# Design review: a minibinder for a Cytophagales heme-binding protein

The starting design is a 63-residue minibinder with three helices and no reliably predicted position on its target, a heme-binding protein from Cytophagales. All structures and binding outcomes here are computed rather than measured.

Target sequence: MTLSNPFLLINALICVTTLAQAQVRTTYQLTQESCKKIAAASIKYAVDNAAPGGSVAIVDAGGHLLYLERMDGTFAQAAEVSYQKARSAALFKKETKGFEDNINGGRFALTTVGPVMLQGGFPILYKGEVIGAIGVSGAKTADQDTEIAKAGASTKLD

Starting binder: GLTDEEFEKYLQQNLKQLKKEGATDEILEEFKKYFRDVRDNNPQINSSEGRYFAILFYKEKML

Predicted complex (target, then binder):
């Protein structure tokens, strides 16, 4: 005969192990040397593909400017636009083309969100982490802005 | 650069959106002049830069 009342009470006061969590962590940061290498790859792509101009901006993971190069003959406001595209890609950790596709699809409310929602921004990854972003403006088309940004973002980092 | 067809398309899209958001006829006429001046003074811009200038106008006149 079994005991008529096995221990029915499970003490829920224990049995949960807590995992220690770090209060700080290390991150990777782009250097100026890396920014120059990335920008050079984008500019080479732009030249090789007959872009009429281009401005390349590179920001850190927080969206703050690290490097900007506006090719001669590129209209001046392209510098600011390239920076704003880079900032958006960093803050949202994604390519900005999807945002512009949504605006063209009728989501104009995105035009009032703080970061600029224009294609031509692309995140820069290192070991699976977004460590910054590149933004490009002043090419022949918005699609070419994106291609130039991808060419730079594809640069292999040590 | 924008073709004449692209420019007119984007001009009308922005006017439609501004009107939907409550822009007066005066603001709509201001946008027409502004957007033409942008294209005339910046003939190299593509659609993304054109949209950037439209966003600047929106932020100044509508917010």

## 1. Glu49→Thr + Ile55→Val

According to the prediction, Glu49→Thr + Ile55→Val makes the binder worse at holding the target. Both edits shorten helix 3 side chains, but neither design docks convincingly, so contacts cannot explain the result. The start remains the working design.

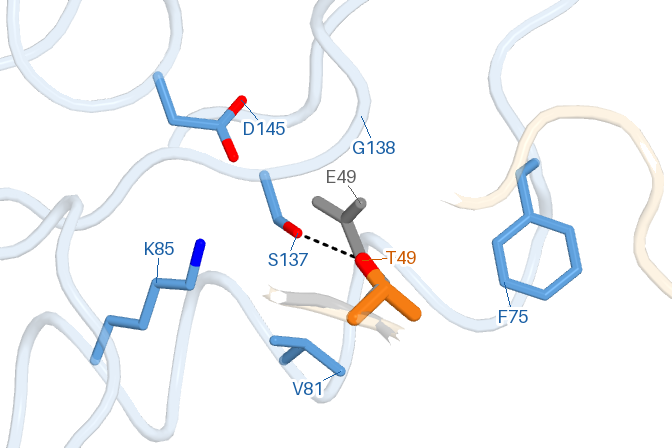
Glu49→Thr, with the old side chain gray, the new one orange, and target Phe75, Val81, Lys85, Ser137 and Asp145 blue. In every panel, a dashed line is a polar contact in that particular model; the description keeps to bonds found in a majority of the models.

## 2. Gln17→Met + Tyr52→Ile

Given Gln17→Met + Tyr52→Ile, the model expects diminished binding. The edits remove hydrogen-bonding groups from helices 1 and 3, though the pose is still too uncertain to show whether that matters. Neither is kept.

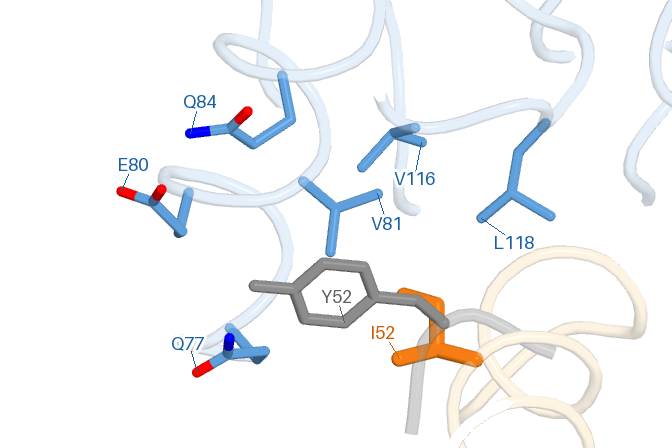
Tyr52→Ile with target Gln77, Val81, Val116 and Leu118.

## 3. Ser48→Lys + Phe53→Lys

Computed against the working design, Ser48→Lys + Phe53→Lys is negative for binding. Helix 3 gains long, positively charged side chains without finding a settled position on the target, and the variant is dropped.

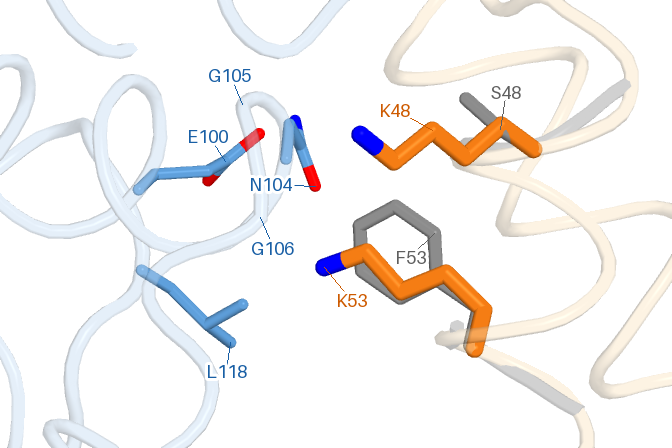
Ser48→Lys + Phe53→Lys, the old binder overlaid on the new pose, with target Glu100, Asn104 and Leu118.

## 4. Glu49→Asp + Leu56→Lys

Glu49→Asp + Leu56→Lys is predicted to give the binder a better hold, and a credible pose appears. On helix 3, Asp49 rests against target Phe75 and hydrogen-bonds to target Ser137, despite the nearby negative charge of target Asp145. Binder Lys56 only grazes target Gln77.

The shorter acid may fit this site better, or lysine may suit an exposed position better than leucine. Their effects cannot be separated, and both enter the working design.

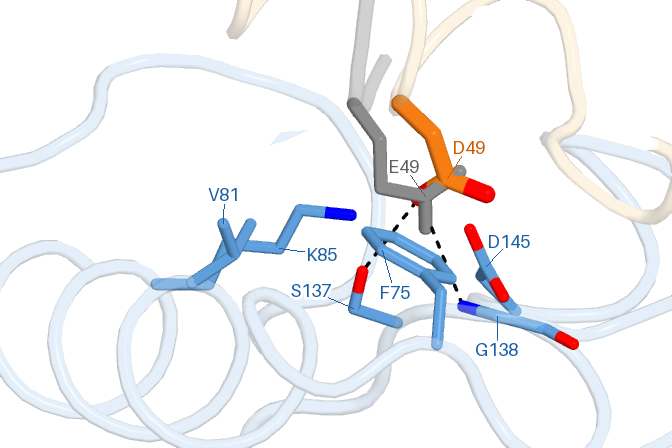
Glu49→Asp with target Phe75, Lys85, Ser137 and Asp145.

## 5. Gln13→Arg + Lys16→Met

With Gln13→Arg + Lys16→Met, the model expects improved binding. Neither helix 1 position previously held a steady contact. Arg13 now brushes target Asn104, while Met16 remains without a partner.

Elsewhere, binder Ile55 gains packing against target Phe108, but binder Gln44, Ser48 and Asp49 lose their respective hydrogen bonds to the target's Gly73 backbone, Gln119 backbone and Ser137. The added nonpolar contact may outweigh those losses. Both edits carry forward.

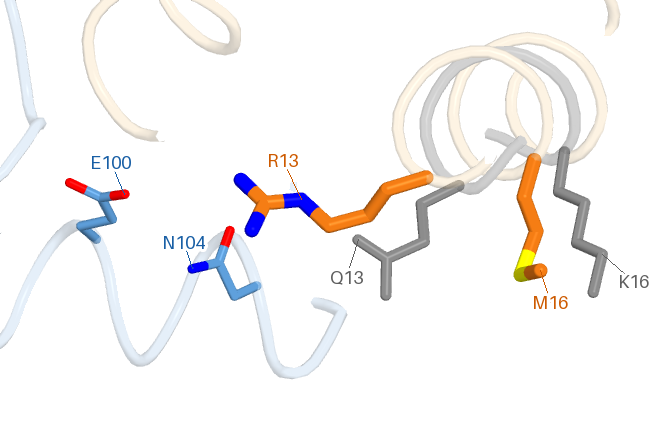
Gln13→Arg + Lys16→Met with target Glu100 and Asn104.

## 6. Arg51→His + Tyr52→Asn

The computed outcome of Arg51→His + Tyr52→Asn is strongly negative for binding. In the working design, Arg51 hydrogen-bonds to target Asn104 and lies against target Leu118. Its helix 3 neighbour Tyr52 bonds to target Gln77 and covers target Val81 and Val116. The variant has no dependable pose, plausibly because small, polar asparagine cannot replace a ring over the valines, although either edit could contribute. It is set aside.

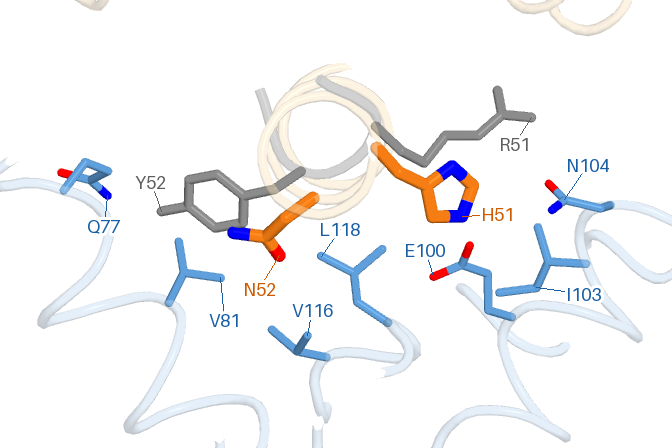
Arg51→His + Tyr52→Asn with target Gln77, Val81, Asn104, Val116 and Leu118.

## 7. Arg13→Tyr + Glu21→Asp

According to the prediction, Arg13→Tyr + Glu21→Asp makes the binder far worse at holding the target. Beforehand, Arg13 lightly touches target Asn104 and Glu21, further along helix 1, leans on target Phe108. Afterwards, docking is uncertain. Aspartate may lack the reach and tyrosine the flexibility that these sites need. Neither is kept.

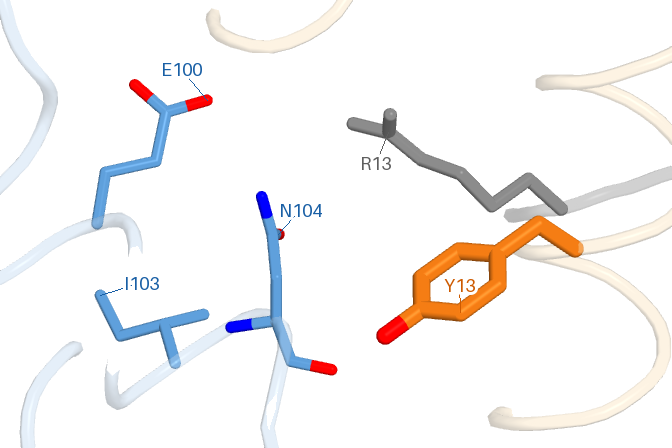
Arg13→Tyr, the variant overlaid on the earlier pose, with target Glu100, Ile103 and Asn104.

## 8. Gly1→Ser + Asp40→Glu

Given Gly1→Ser + Asp40→Glu, binding is expected to improve. Neither the N-terminal position nor the helix 2 position steadily touches the target before or after, and binder Tyr52 loses its packing against target Gln77. The contacts do not explain the gain, though glutamate generally suits a helix better than aspartate. Both edits join the working design.

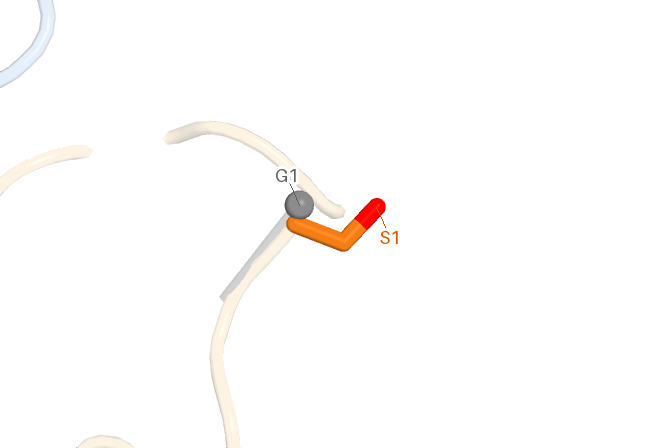
Gly1→Ser, with no target residue near enough to draw.

## 9. Arg13→Glu + Ser47→Gln

Computed against the working design, Arg13→Glu + Ser47→Gln is sharply negative for binding. Binder Arg13 by now hydrogen-bonds to target Asn104, and Ser47, on helix 3, just reaches target Ala142. The variant cannot be placed reliably, perhaps because the charge reversal removes a hydrogen-bond donor or because glutamine crowds the interface. It is dropped.

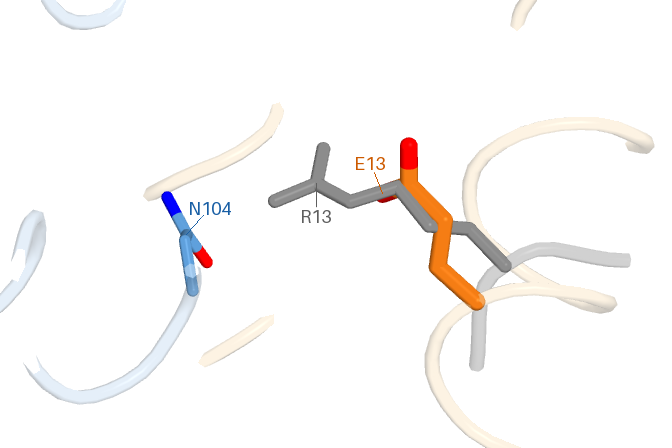
Arg13→Glu with target Asn104.

## 10. Gln17→Ile + Asn42→Thr

Gln17→Ile + Asn42→Thr is predicted to weaken the binder's hold greatly. Binder position 17 still meets target Phe108, and loop position 42 still meets target Phe75, so the contacts offer no explanation. The working design stands.

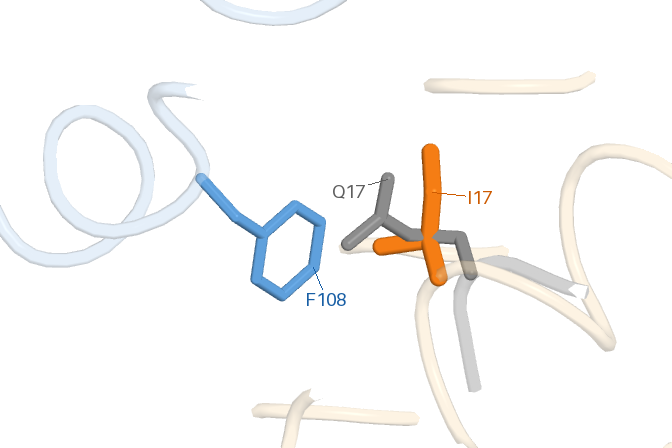
Gln17→Ile with target Phe108.

## 11. Gln17→Leu + Tyr52→His

With Gln17→Leu + Tyr52→His, the model expects much diminished binding. The working design sets Gln17 against target Phe108 and Tyr52 against target Val81 and Val116, whereas the variant has no clear pose. Histidine may cover the valines poorly, and leucine lacks glutamine's polar tip. Both are discarded.

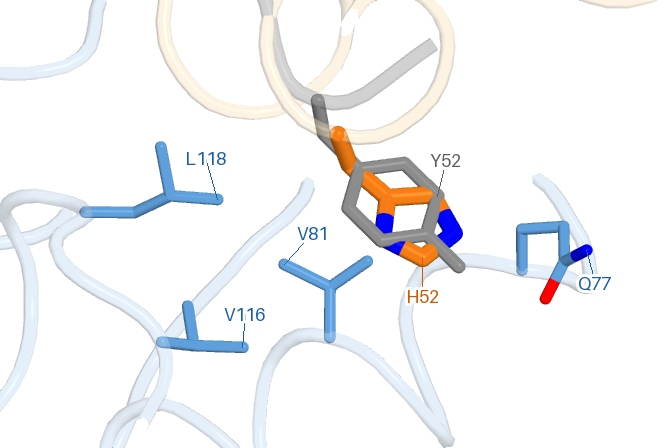
Tyr52→His with target Gln77, Val81, Val116 and Leu118.

## 12. Gln17→Asn + Ile45→Val

The computed effect of Gln17→Asn + Ile45→Val on binding is strongly negative. Each edit trims a carbon from a side chain that meets a target ring: Gln17 at Phe108, and loop residue Ile45 at Phe75. Docking becomes uncertain, suggesting that reach matters at one or both sites. Neither edit stays.

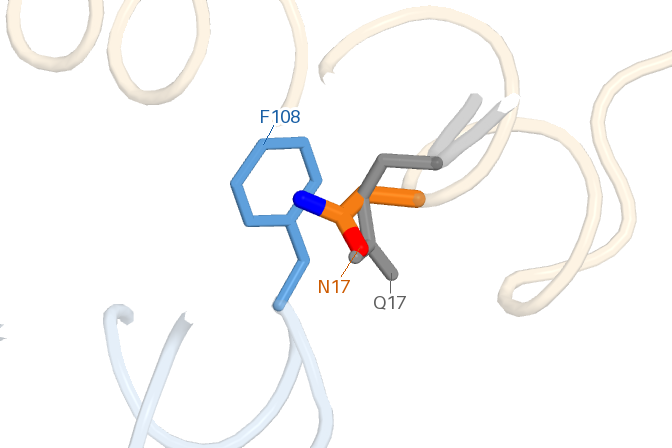
Gln17→Asn with target Phe108.

## 13. Asn14→His + Arg51→His

According to the prediction, Asn14→His + Arg51→His makes the binder better at holding the target. On helix 1, Asn14 had no steady partner, but His14 lies against target Phe108. Binder His51 preserves arginine's hydrogen bond to target Asn104 and contact with Leu118, and adds packing against target Glu100, Ile103 and Phe108.

Binder Tyr10 and Arg13 also close around target Phe108 as binder Glu21 and Ile55 leave it. Binder Ser1 gains a backbone-to-backbone hydrogen bond with target Lys140, while binder Asn42 leaves target Phe75.

Better enclosure of the Phe108 ring is a plausible reason for the gain. His51 also appears in variant 6, which hints that losing Tyr52 drove that decline, though the backgrounds differ. Both histidines carry forward.

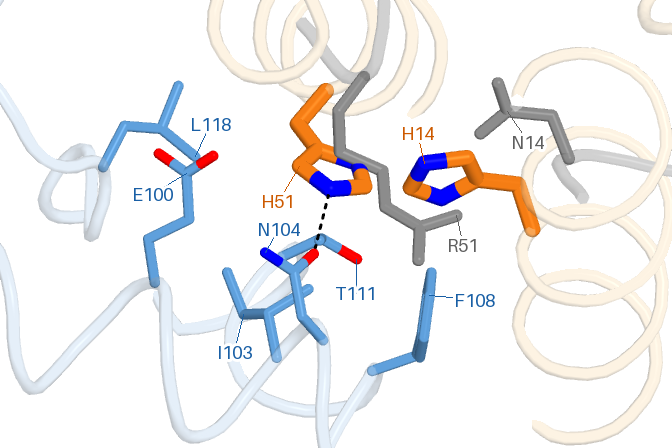
Asn14→His + Arg51→His with target Glu100, Ile103, Asn104, Phe108 and Leu118.

## 14. Gln17→Phe + Tyr52→Trp

Given Gln17→Phe + Tyr52→Trp, the model expects diminished binding. Both larger rings touch more surface: Phe17 adds target Thr112, and Trp52 adds target Gln77, Glu80 and Leu118. However, phenylalanine cannot keep Gln17's hydrogen bond to the target's Ala109 backbone.

Binder Arg13 gains a bond to the target's Asn104 backbone, but binder Tyr10, Glu21 and Lys59 lose interactions with target Phe108, Thr112 and Gly114, respectively. The bulk may disturb the surrounding fit. Neither edit is kept.

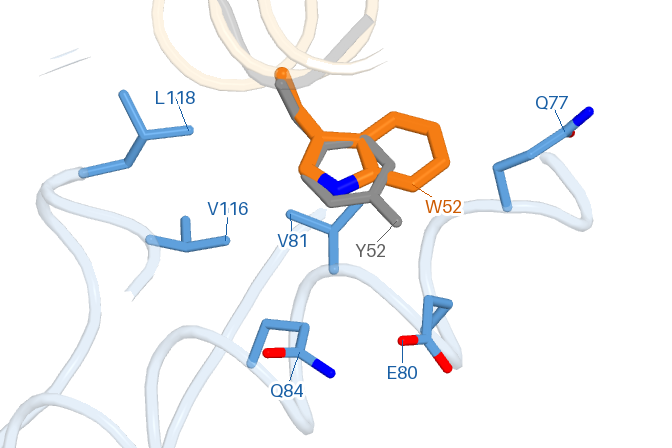
Tyr52→Trp with target Gln77, Glu80, Val81, Val116 and Leu118.

## 15. Arg13→Tyr + Lys56→Ser

Computed against the working design, Arg13→Tyr + Lys56→Ser is heavily negative for binding. Arg13 bonds to the target's Gly106 backbone and flanks its Phe108, while Tyr13 bonds to the target's Ile103 backbone instead. Ser56 gives up a faint touch on target Gln77.

Binder Tyr52 and Tyr58 gain packing, but binder Tyr10 and His14 leave target Phe108 and Gln17 loses its bond to the target backbone. Helix 1 seems less well seated, and the variant is dropped.

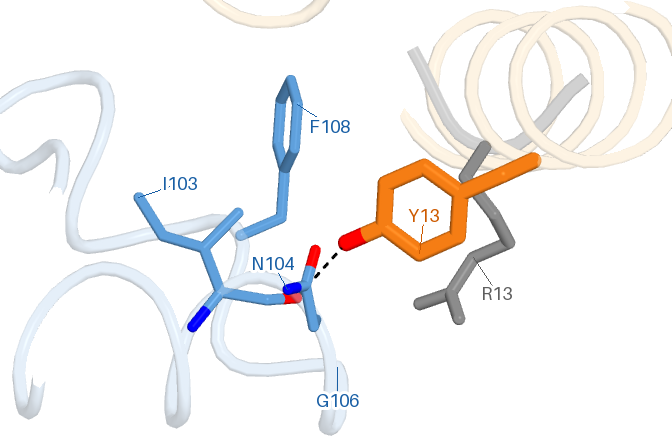
Arg13→Tyr with target Ile103, Asn104, Gly106 and Phe108.

## 16. Arg13→Ile + Gln44→Asn

Arg13→Ile + Gln44→Asn is predicted to leave the binder with a far weaker hold. Ile13 still meets target Phe108, but its side chain cannot hydrogen-bond to target Gly106. In the loop, Gln44 skims target Pro52 and Ala139, and Asn44 only the latter.

Binder Tyr52 picks up target Leu118, yet binder Tyr10 and His51 leave target Phe108 and Gln17 loses its bond to target Ala109. Arginine's polar end may help align this region, although the edits are not tested separately. Neither is kept.

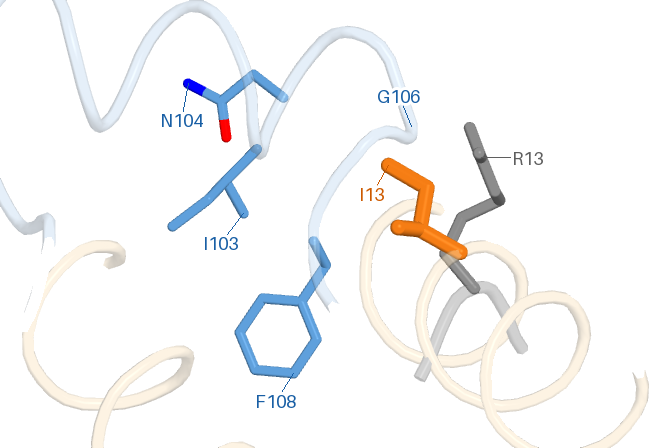
Arg13→Ile with target Ile103, Asn104, Gly106 and Phe108.

## The final design and what the target wants

Variant 13 is the best overall, with a confidently modelled interface and far better predicted binding than the start. It carries Gly1→Ser + Gln13→Arg + Asn14→His + Lys16→Met + Asp40→Glu + Glu49→Asp + Arg51→His + Leu56→Lys.

Final binder: SLTDEEFEKYLQRHLMQLKKEGATDEILEEFKKYFRDVRENNPQINSSDGHYFAIKFYKEKML

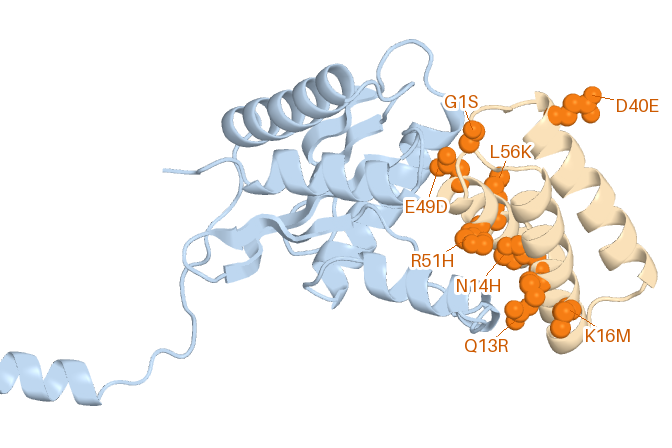
The final complex, with the target pale blue, the binder pale orange, and side chains that differ from the start as orange spheres.

The predictions favor surrounding target Phe108 with side chains that can both pack and hydrogen-bond. Binder Tyr10, His14 and His51 supply rings, while the long, polar Arg13 and Gln17 also reach the target backbone.

On helix 3, they favor Tyr52 over target Val81 and Val116, with nonpolar Ile55 against target Thr111 and Leu118. Binder Ile45, Asp49 and Phe53 gather around target Phe75. Short polar residues complete the interface: binder Asn46 bonds to target Ala139, Thr141 and Asp145, Ser48 to target Lys85, Glu100 and Gln119, and Asp49 to target Ser137.

Because edits come in pairs, single-position preferences remain inferences. Still, every variant that replaces binder Arg13, Gln17 or Tyr52 is predicted to bind less well. The predictions favor keeping those residues, and disfavor shortening them or trading their hydrogen bonds for nonpolar bulk.